# Reading a minibinder interface on a pyridoxamine 5'-phosphate oxidase family protein

A lone tryptophan stands out among the acidic, hydroxyl-bearing and aliphatic residues of this site. The target is a pyridoxamine 5'-phosphate oxidase family protein from Propionibacteriaceae, and its partner is a helical minibinder of 74 residues. All structures and binding outcomes here are computed, not measured.

Target sequence: MGTGHFITLSEEECLELLSTRSAGRLAWTLDDDIELMPVTHQVVGHSLVMRIAPNAPMAHIEVGQRIAFEVDELDEATRTGWDVVAHGTVQSMNSYSDDAAAVAAGAPKLTWAPGVRRNVMTISITSLSGRAVSSDEPDDQ

Starting binder: MSREEREKKEEVIERLKRILVEAGRPGTYMIVKRAIEENDREKIEKVKRRLEGIKDDDPAAKKAIELLEEVLAL

Computed backbone of the complex, before any changes:
Amino acid sequence: MGTGHFITLSEEECLELLSTRSAGRLAWTLDDDIELMPVTHQVVGHSLVMRIAPNAPMAHIEVGQRIAFEVDELDEATRTGWDVVAHGTVQSMNSYSDDAAAVAAGAPKLTWAPGVRRNVMTISITSLSGRAVSSDEPDDQ
Amino acid sequence: MSREEREKKEEVIERLKRILVEAGRPGTYMIVKRAIEENDREKIEKVKRRLEGIKDDDPAAKKAIELLEEVLAL
Repeated sequence: MGTGHFITLSEEECLELLSTRSAGRLAWTLDDDIELMPVTHQVVGHSLVMRIAPNAPMAHIEVGQRIAFEVDELDEATRTGWDVVAHGTVQSMNSYSDDAAAVAAGAPKLTWAPGVRRNVMTISITSLSGRAVSSDEPDDQ
Repeated sequence: MSREEREKKEEVIERLKRILVEAGRPGTYMIVKRAIEENDREKIEKVKRRLEGIKDDDPAAKKAIELLEEVLAL
């Protein structure tokens, strides 16, 4: 019988792990409830960047609002896994359409279609915590 | 630990990062990195055995095994 163990990750290691995935779970408050939704993300410096459809539930999130964001992964082949939670504050929520902005400015069309407008939410990360875990199960039991 | 051993471990950790993270195994990398830094030879051996179980299907596992063997030989 083996036991699992874990290592506590530094904030730098957590940030690196967040960069290895393109999606996670965003949590925020709305009224007296906690909302949780999958969202794609990018890590830019010490910030999370998320592109949000205008009619998505996350469009209700306000600048200055606190959020949590979680990413995890399990590697069954090596019996390892990790999880990271970021806490942060929404810094901006802006609309843009790169294709439409380029066309409106009279530039040649550089992309294949005028884009649907998207909200880009930027979150300043204020803390990171995470763990990597490994199963110690022996090959014989 | 000698200066040469520290330099070898640092080199192996850097190469393991490229190999394992690019192969989609960043969690495995974090575990082995810490095991090498802490000189936890038992953990290094366990991860090596897990990688041996997949080496025929994962070329990154073969390269990682070789690097772990270099550290274990120190």

Each round makes one or more replacements in the parent, meaning the best design so far, and is judged against it. Replacements always concern the binder.

## The start of helix 2

What does P26->V do at the start of binder helix 2?

Predicted binding is greatly reduced. The proline rests against target L17 and T20, whereas valine meets L17 and W82. Binder T28, I31 and R50 also lose packing with target T78 or T80. A beta-branched side chain may seat this end of the helix differently. The starting design remains the parent.

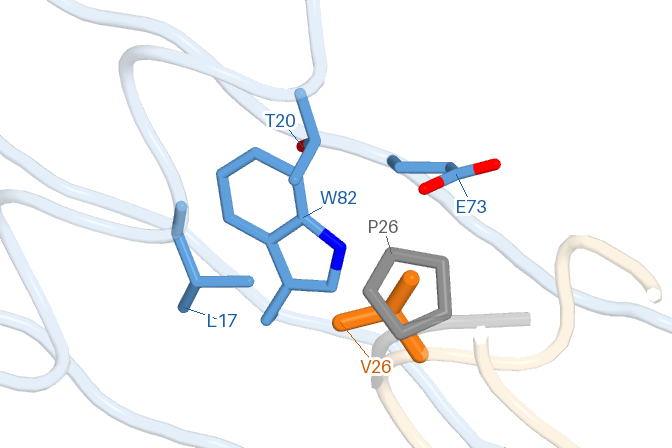
P26->V near target L17, T20, E73 and W82, with the old side chain gray, the new one orange and target residues blue. In every panel, a dashed line is a polar contact in that particular model; a bond that most other predictions lack is treated as absent in the text.

## Helix 3 and its neighbors

How does the design fare with K46->I in helix 3?

It is expected to be a stronger binder and becomes the parent. The lysine forms a salt bridge with target D136, while isoleucine only grazes S135 and D136. These contacts do not explain the gain, though they suggest that the bridge from this position is dispensable.

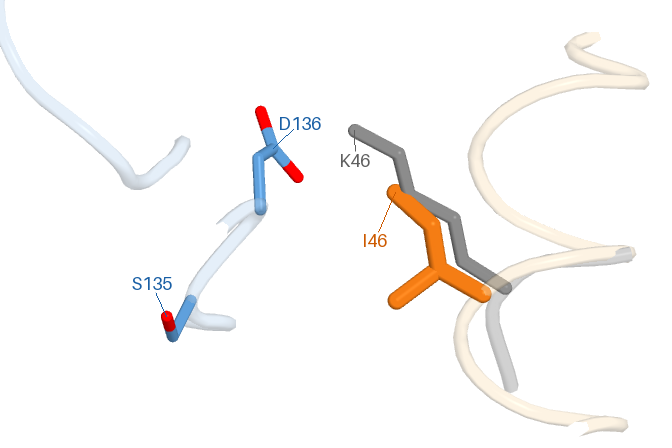
K46->I beside target S135 and D136.

What follows from P26->M + K43->R + V47->E + R50->K?

Predicted binding is improved, and all four replacements pass into the new parent. In helix 2, methionine keeps the proline's contacts with target L17 and T20 and also reaches E16. In helix 3, R43 retains the lysine's salt bridge to target D136 and leans on H5. E47 hydrogen-bonds to target S134, where valine had no lasting contact, despite the nearby negative charge of D136.

K50 gives up the arginine's bridge to target D139 but bonds to S134 and the backbone of T78, R79 and S135. Backbone carbonyls are natural partners for a lysine amine. No single replacement can be given the credit.

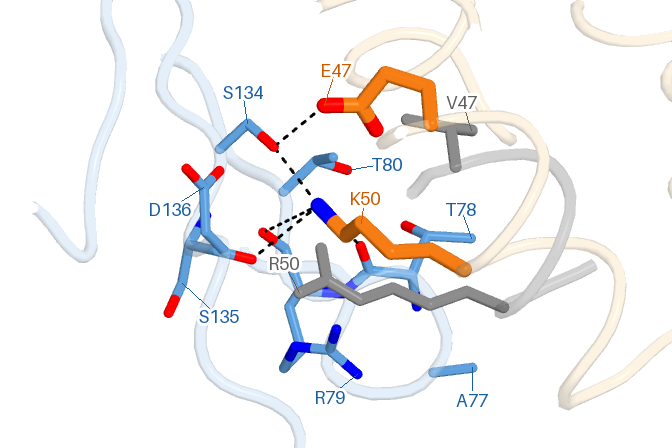
R50->K + V47->E among target T78, R79, S134, S135 and D136.

Where does R34->L + R49->Q + K50->T + L51->F leave the design?

This variant is expected to be a much weaker binder and is dropped. In helix 2, leucine keeps contact with target I7 but cannot make the arginine's salt bridge to E13 or its bond to the T8 backbone. In helix 3, the short T50 merely touches target T78, losing the lysine's hydrogen bonds. Positions 49 and 51 have little target contact before or after, so the polar losses are the likelier cause.

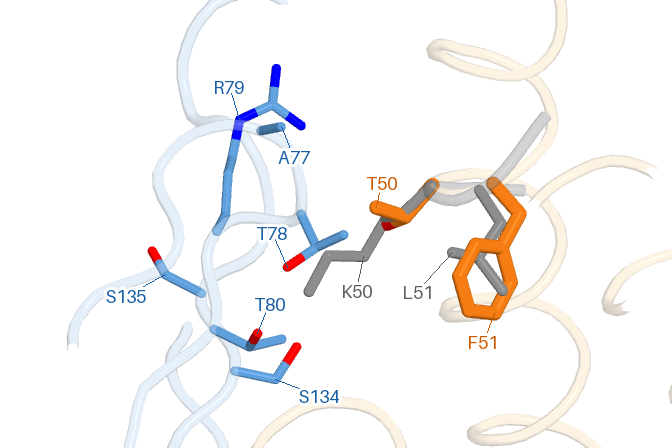
K50->T + L51->F near target T78, R79, S134 and S135.

What is the effect of E14->R + M26->S + M30->Q + K50->R?

Predicted binding is essentially unchanged, so the parent stays. Position 14, in helix 1, is out of contact either way. Serine at 26 barely reaches the surface that methionine covers, but Q30 in helix 2 preserves packing against target L9, E13 and L17. R50 keeps much of the lysine's bonding and adds a bridge to target D136. A long, positive side chain seems to serve at 50 in either form, although gains and losses may cancel here.

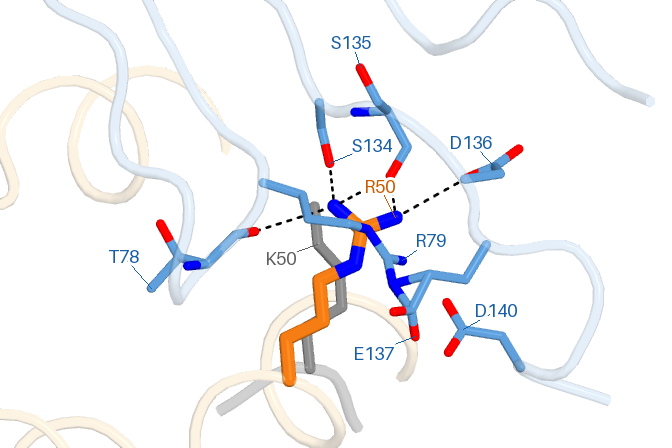
K50->R with target T78, R79, S134, S135 and D136.

## The loop before helix 2 and the flanking helices

What comes of K17->L + R25->E + E47->Q + R49->V?

Predicted binding is sharply reduced, and the variant, which cannot be placed reliably on the target, is discarded. In the parent, K17 of helix 1 pairs with target E16, and R25 in the loop pairs with D75. Leucine cannot form a salt bridge, and glutamate would bring like charges together, which plausibly accounts for the loss. The parent's E47 bonds to target S134 and its R49 has no steady partner, but the new contacts are unknown.

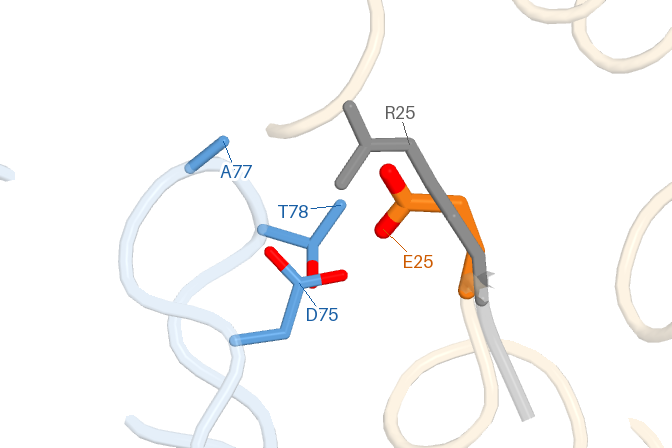
R25->E near target D75, A77 and T78, with the variant laid onto the parent's pose.

## The target-facing side of helix 3

How does helix 3 respond to I46->L + E47->Q + K50->M + I54->R?

A much weaker binder is expected, and the parent is retained. Three positions keep their partners on the target: L46 touches D136 and now P138, Q47 still bonds to S134, and R54 still lies against A77. Methionine at 50 contacts target S135 and P138 but makes none of the lysine's hydrogen bonds. It is the main suspect, and hints that length alone is insufficient there.

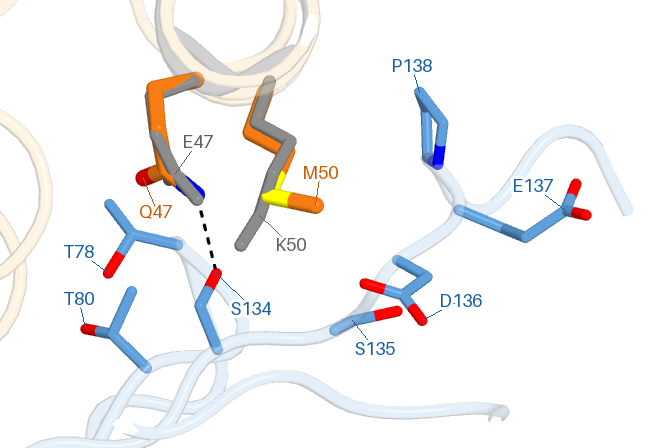
K50->M + E47->Q near target T78, S134, S135 and P138.

What does G53->E, further along helix 3, do?

It leaves predicted binding about the same and is not carried forward. Glycine has no steady contact, while glutamate forms a salt bridge with target R79. At an exposed edge, such a pair may gain little more than it costs to displace water and restrain two flexible side chains.

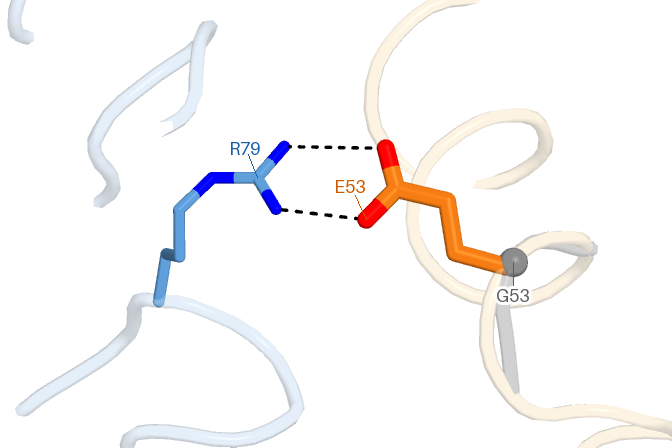
G53->E beside target R79.

What happens with K17->L + R34->L + E47->D + K50->E?

Predicted binding falls steeply, no dependable bound arrangement emerges, and the parent stands. The leucines remove the charges that pair with target E16 and E13. Aspartate shortens the side chain that reaches target S134, and glutamate at 50 cannot donate hydrogen bonds to backbone carbonyls. Stripping so much positive charge from a binder facing an acidic site is a likely cause, though the individual effects cannot be separated.

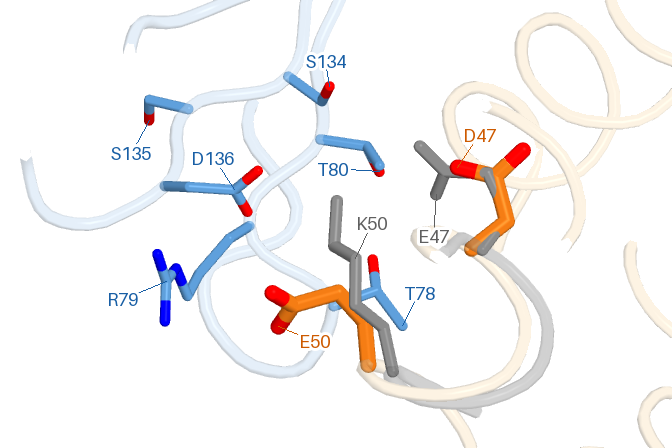
K50->E + E47->D near target T78, R79, S134, S135 and D136.

## Across the helices

How does K17->Q + M30->E + R43->Q + K50->N compare with the parent?

It is expected to be a weaker binder and is set aside. Q17 loses the bridge to target E16, and Q43 loses the one to D136 while still touching H5. E30 lets go of target L17 and places a negative charge near E13. N50 keeps contact with target R79 and a bond to the S135 backbone, but loses the lysine's other bonds. Each replacement makes the binder more negative, which probably suits this surface poorly.

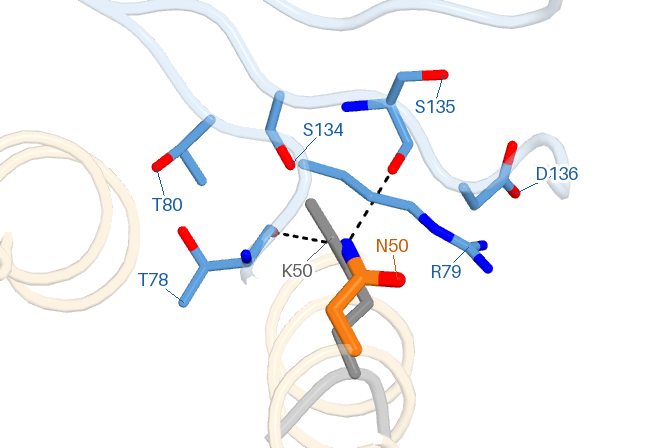
K50->N among target T78, R79, S134 and S135.

What results from M26->D + K33->R + R43->P + E47->R?

A large reduction in predicted binding follows, so the parent is kept. D26 still touches target L17 and finds a salt bridge with R21, but sits near the acidic E73. In helix 2, R33 loses the lysine's bridge to target E13. P43 abandons target H5 and D136, and proline may also distort helix 3. R47 trades the bond to target S134 for bonds to the T78 and S135 backbone. The new contacts evidently do not offset the other changes.

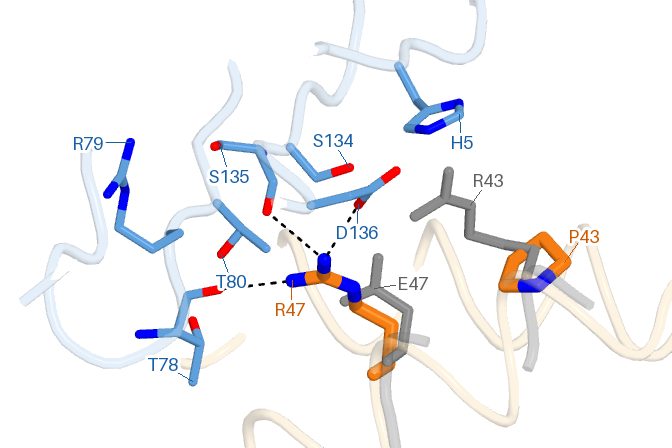
E47->R + R43->P near target H5, T78, S134, S135 and D136.

## Helix 1, the loop and helix 4

What does E7->A do in helix 1?

Predicted binding is effectively unchanged, and the parent keeps its glutamate. Neither side chain has a steady target contact, and alanine generally fits well in a helix.

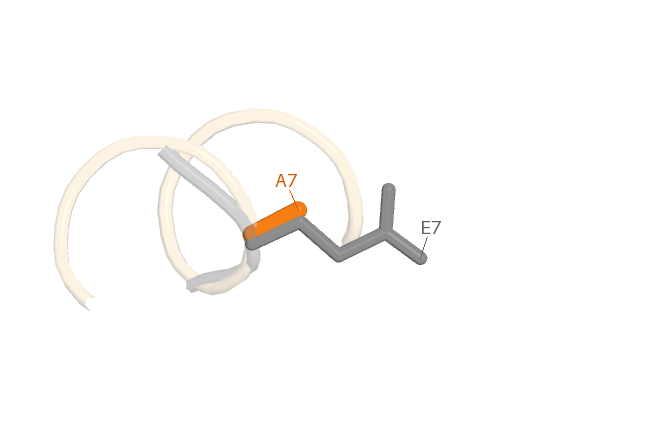
E7->A, with no target residue close enough to draw.

What is the outcome of R25->A + K33->R + I46->A + I54->V?

The variant is expected to bind more weakly and is not adopted. Alanine at 25 loses the arginine's bridge to target D75 and its packing against D75 and T78. A46 only brushes target D136, which isoleucine rests against. R33 keeps the bridge to target E13 this time, and V54 still meets A77. The two alanines are therefore the likelier causes, with the clearest loss of contact at 25.

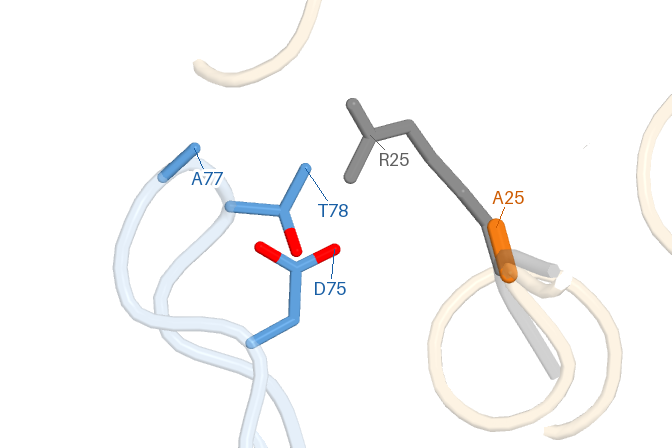
R25->A near target D75, A77 and T78.

How does P59->E in helix 4 affect the design?

There is no appreciable change in predicted binding, and the proline stays. Neither residue engages the target, so added negative charge appears tolerable this far from the interface.

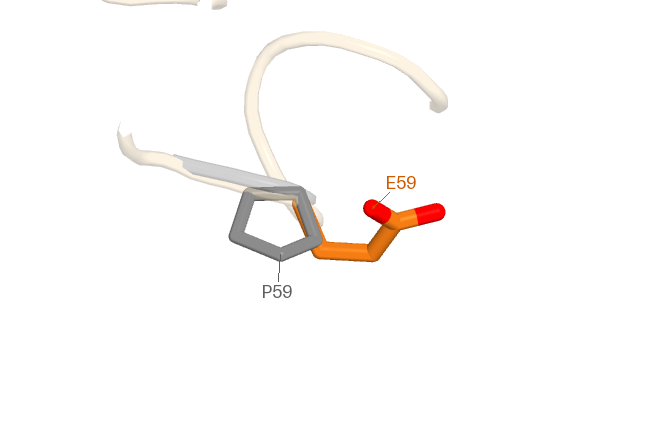
P59->E, with no target residue near enough to be shown.

## Along helix 2

What does T28->A do in helix 2?

Predicted binding holds about level, and the parent is unaltered. Threonine hydrogen-bonds to target T78. Alanine lies against that residue instead, while its backbone bonds to target T80. The hydroxyl seems dispensable, perhaps because these contacts compensate.

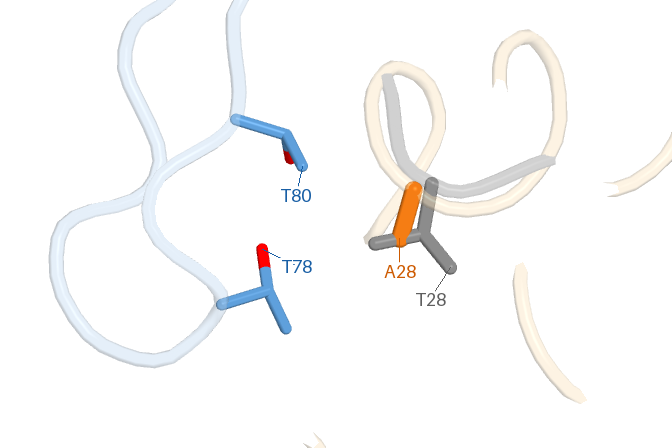
T28->A beside target T78 and T80.

And what of R34->I, further along the same helix?

This design is expected to be a weaker binder and is not kept. Isoleucine still contacts target I7, but the bridge to E13 and the bond to the T8 backbone disappear. Binder M26 and M30 also shift from target T20 and E13 toward W82 and A132. As a lone replacement, it suggests that the arginine's polar head helps position helix 2, and it agrees with the rounds containing R34->L.

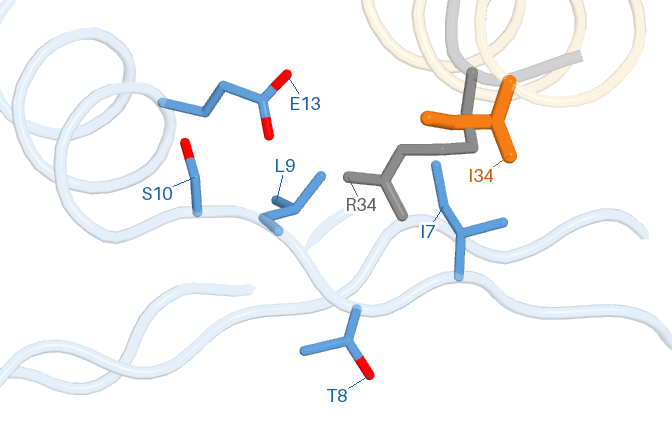
R34->I among target I7, T8, L9 and E13.

## The whole interface

The best design overall is the one from round 3, carrying P26->M + K43->R + K46->I + V47->E + R50->K. It is expected to be a far stronger binder than the start, and its interface is modelled with confidence.

Final binder: MSREEREKKEEVIERLKRILVEAGRMGTYMIVKRAIEENDRERIEIEKRKLEGIKDDDPAAKKAIELLEEVLAL

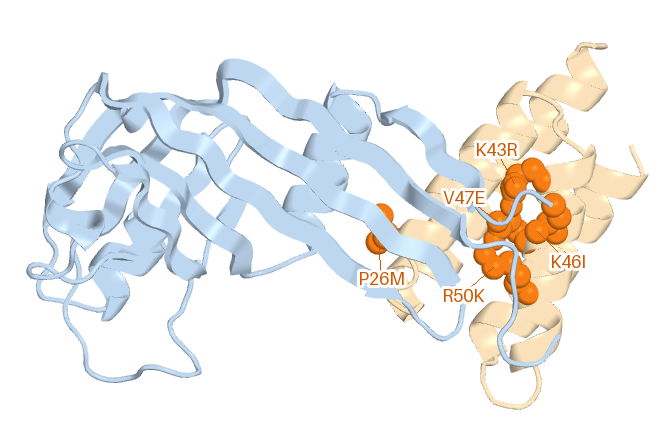
The final complex, with the target pale blue, the binder pale orange and side chains that differ from the start as orange spheres.

The predictions favor positive side chains facing the target's acidic residues. Arginine at binder position 34, reaching target E13 and the T8 backbone, has the most direct support. Grouped replacements also point to R25 against target D75 and, less clearly, K17 against E16 and R43 against D136. Position 50 appears to need lysine or arginine to bond with the target backbone around T78 and S135.

Between these polar anchors, binder M26 and M30 cover the patch around target L17, although serine and glutamine are tolerated there in one combination. Binder I31, never varied, lies against target I7 and A132 to S134. Position 46 is predicted to do better with isoleucine than lysine, and E47 supplies a bond to target S134.

The predictions argue against valine at 26 and aliphatic residues at 34 and, on grouped evidence, against acids at 25, 26, 30 or 50, proline at 43, and uncharged residues at 50. Another salt bridge need not help: the one added at 53 brings no predicted gain, and the one at 46 is removed with a predicted benefit.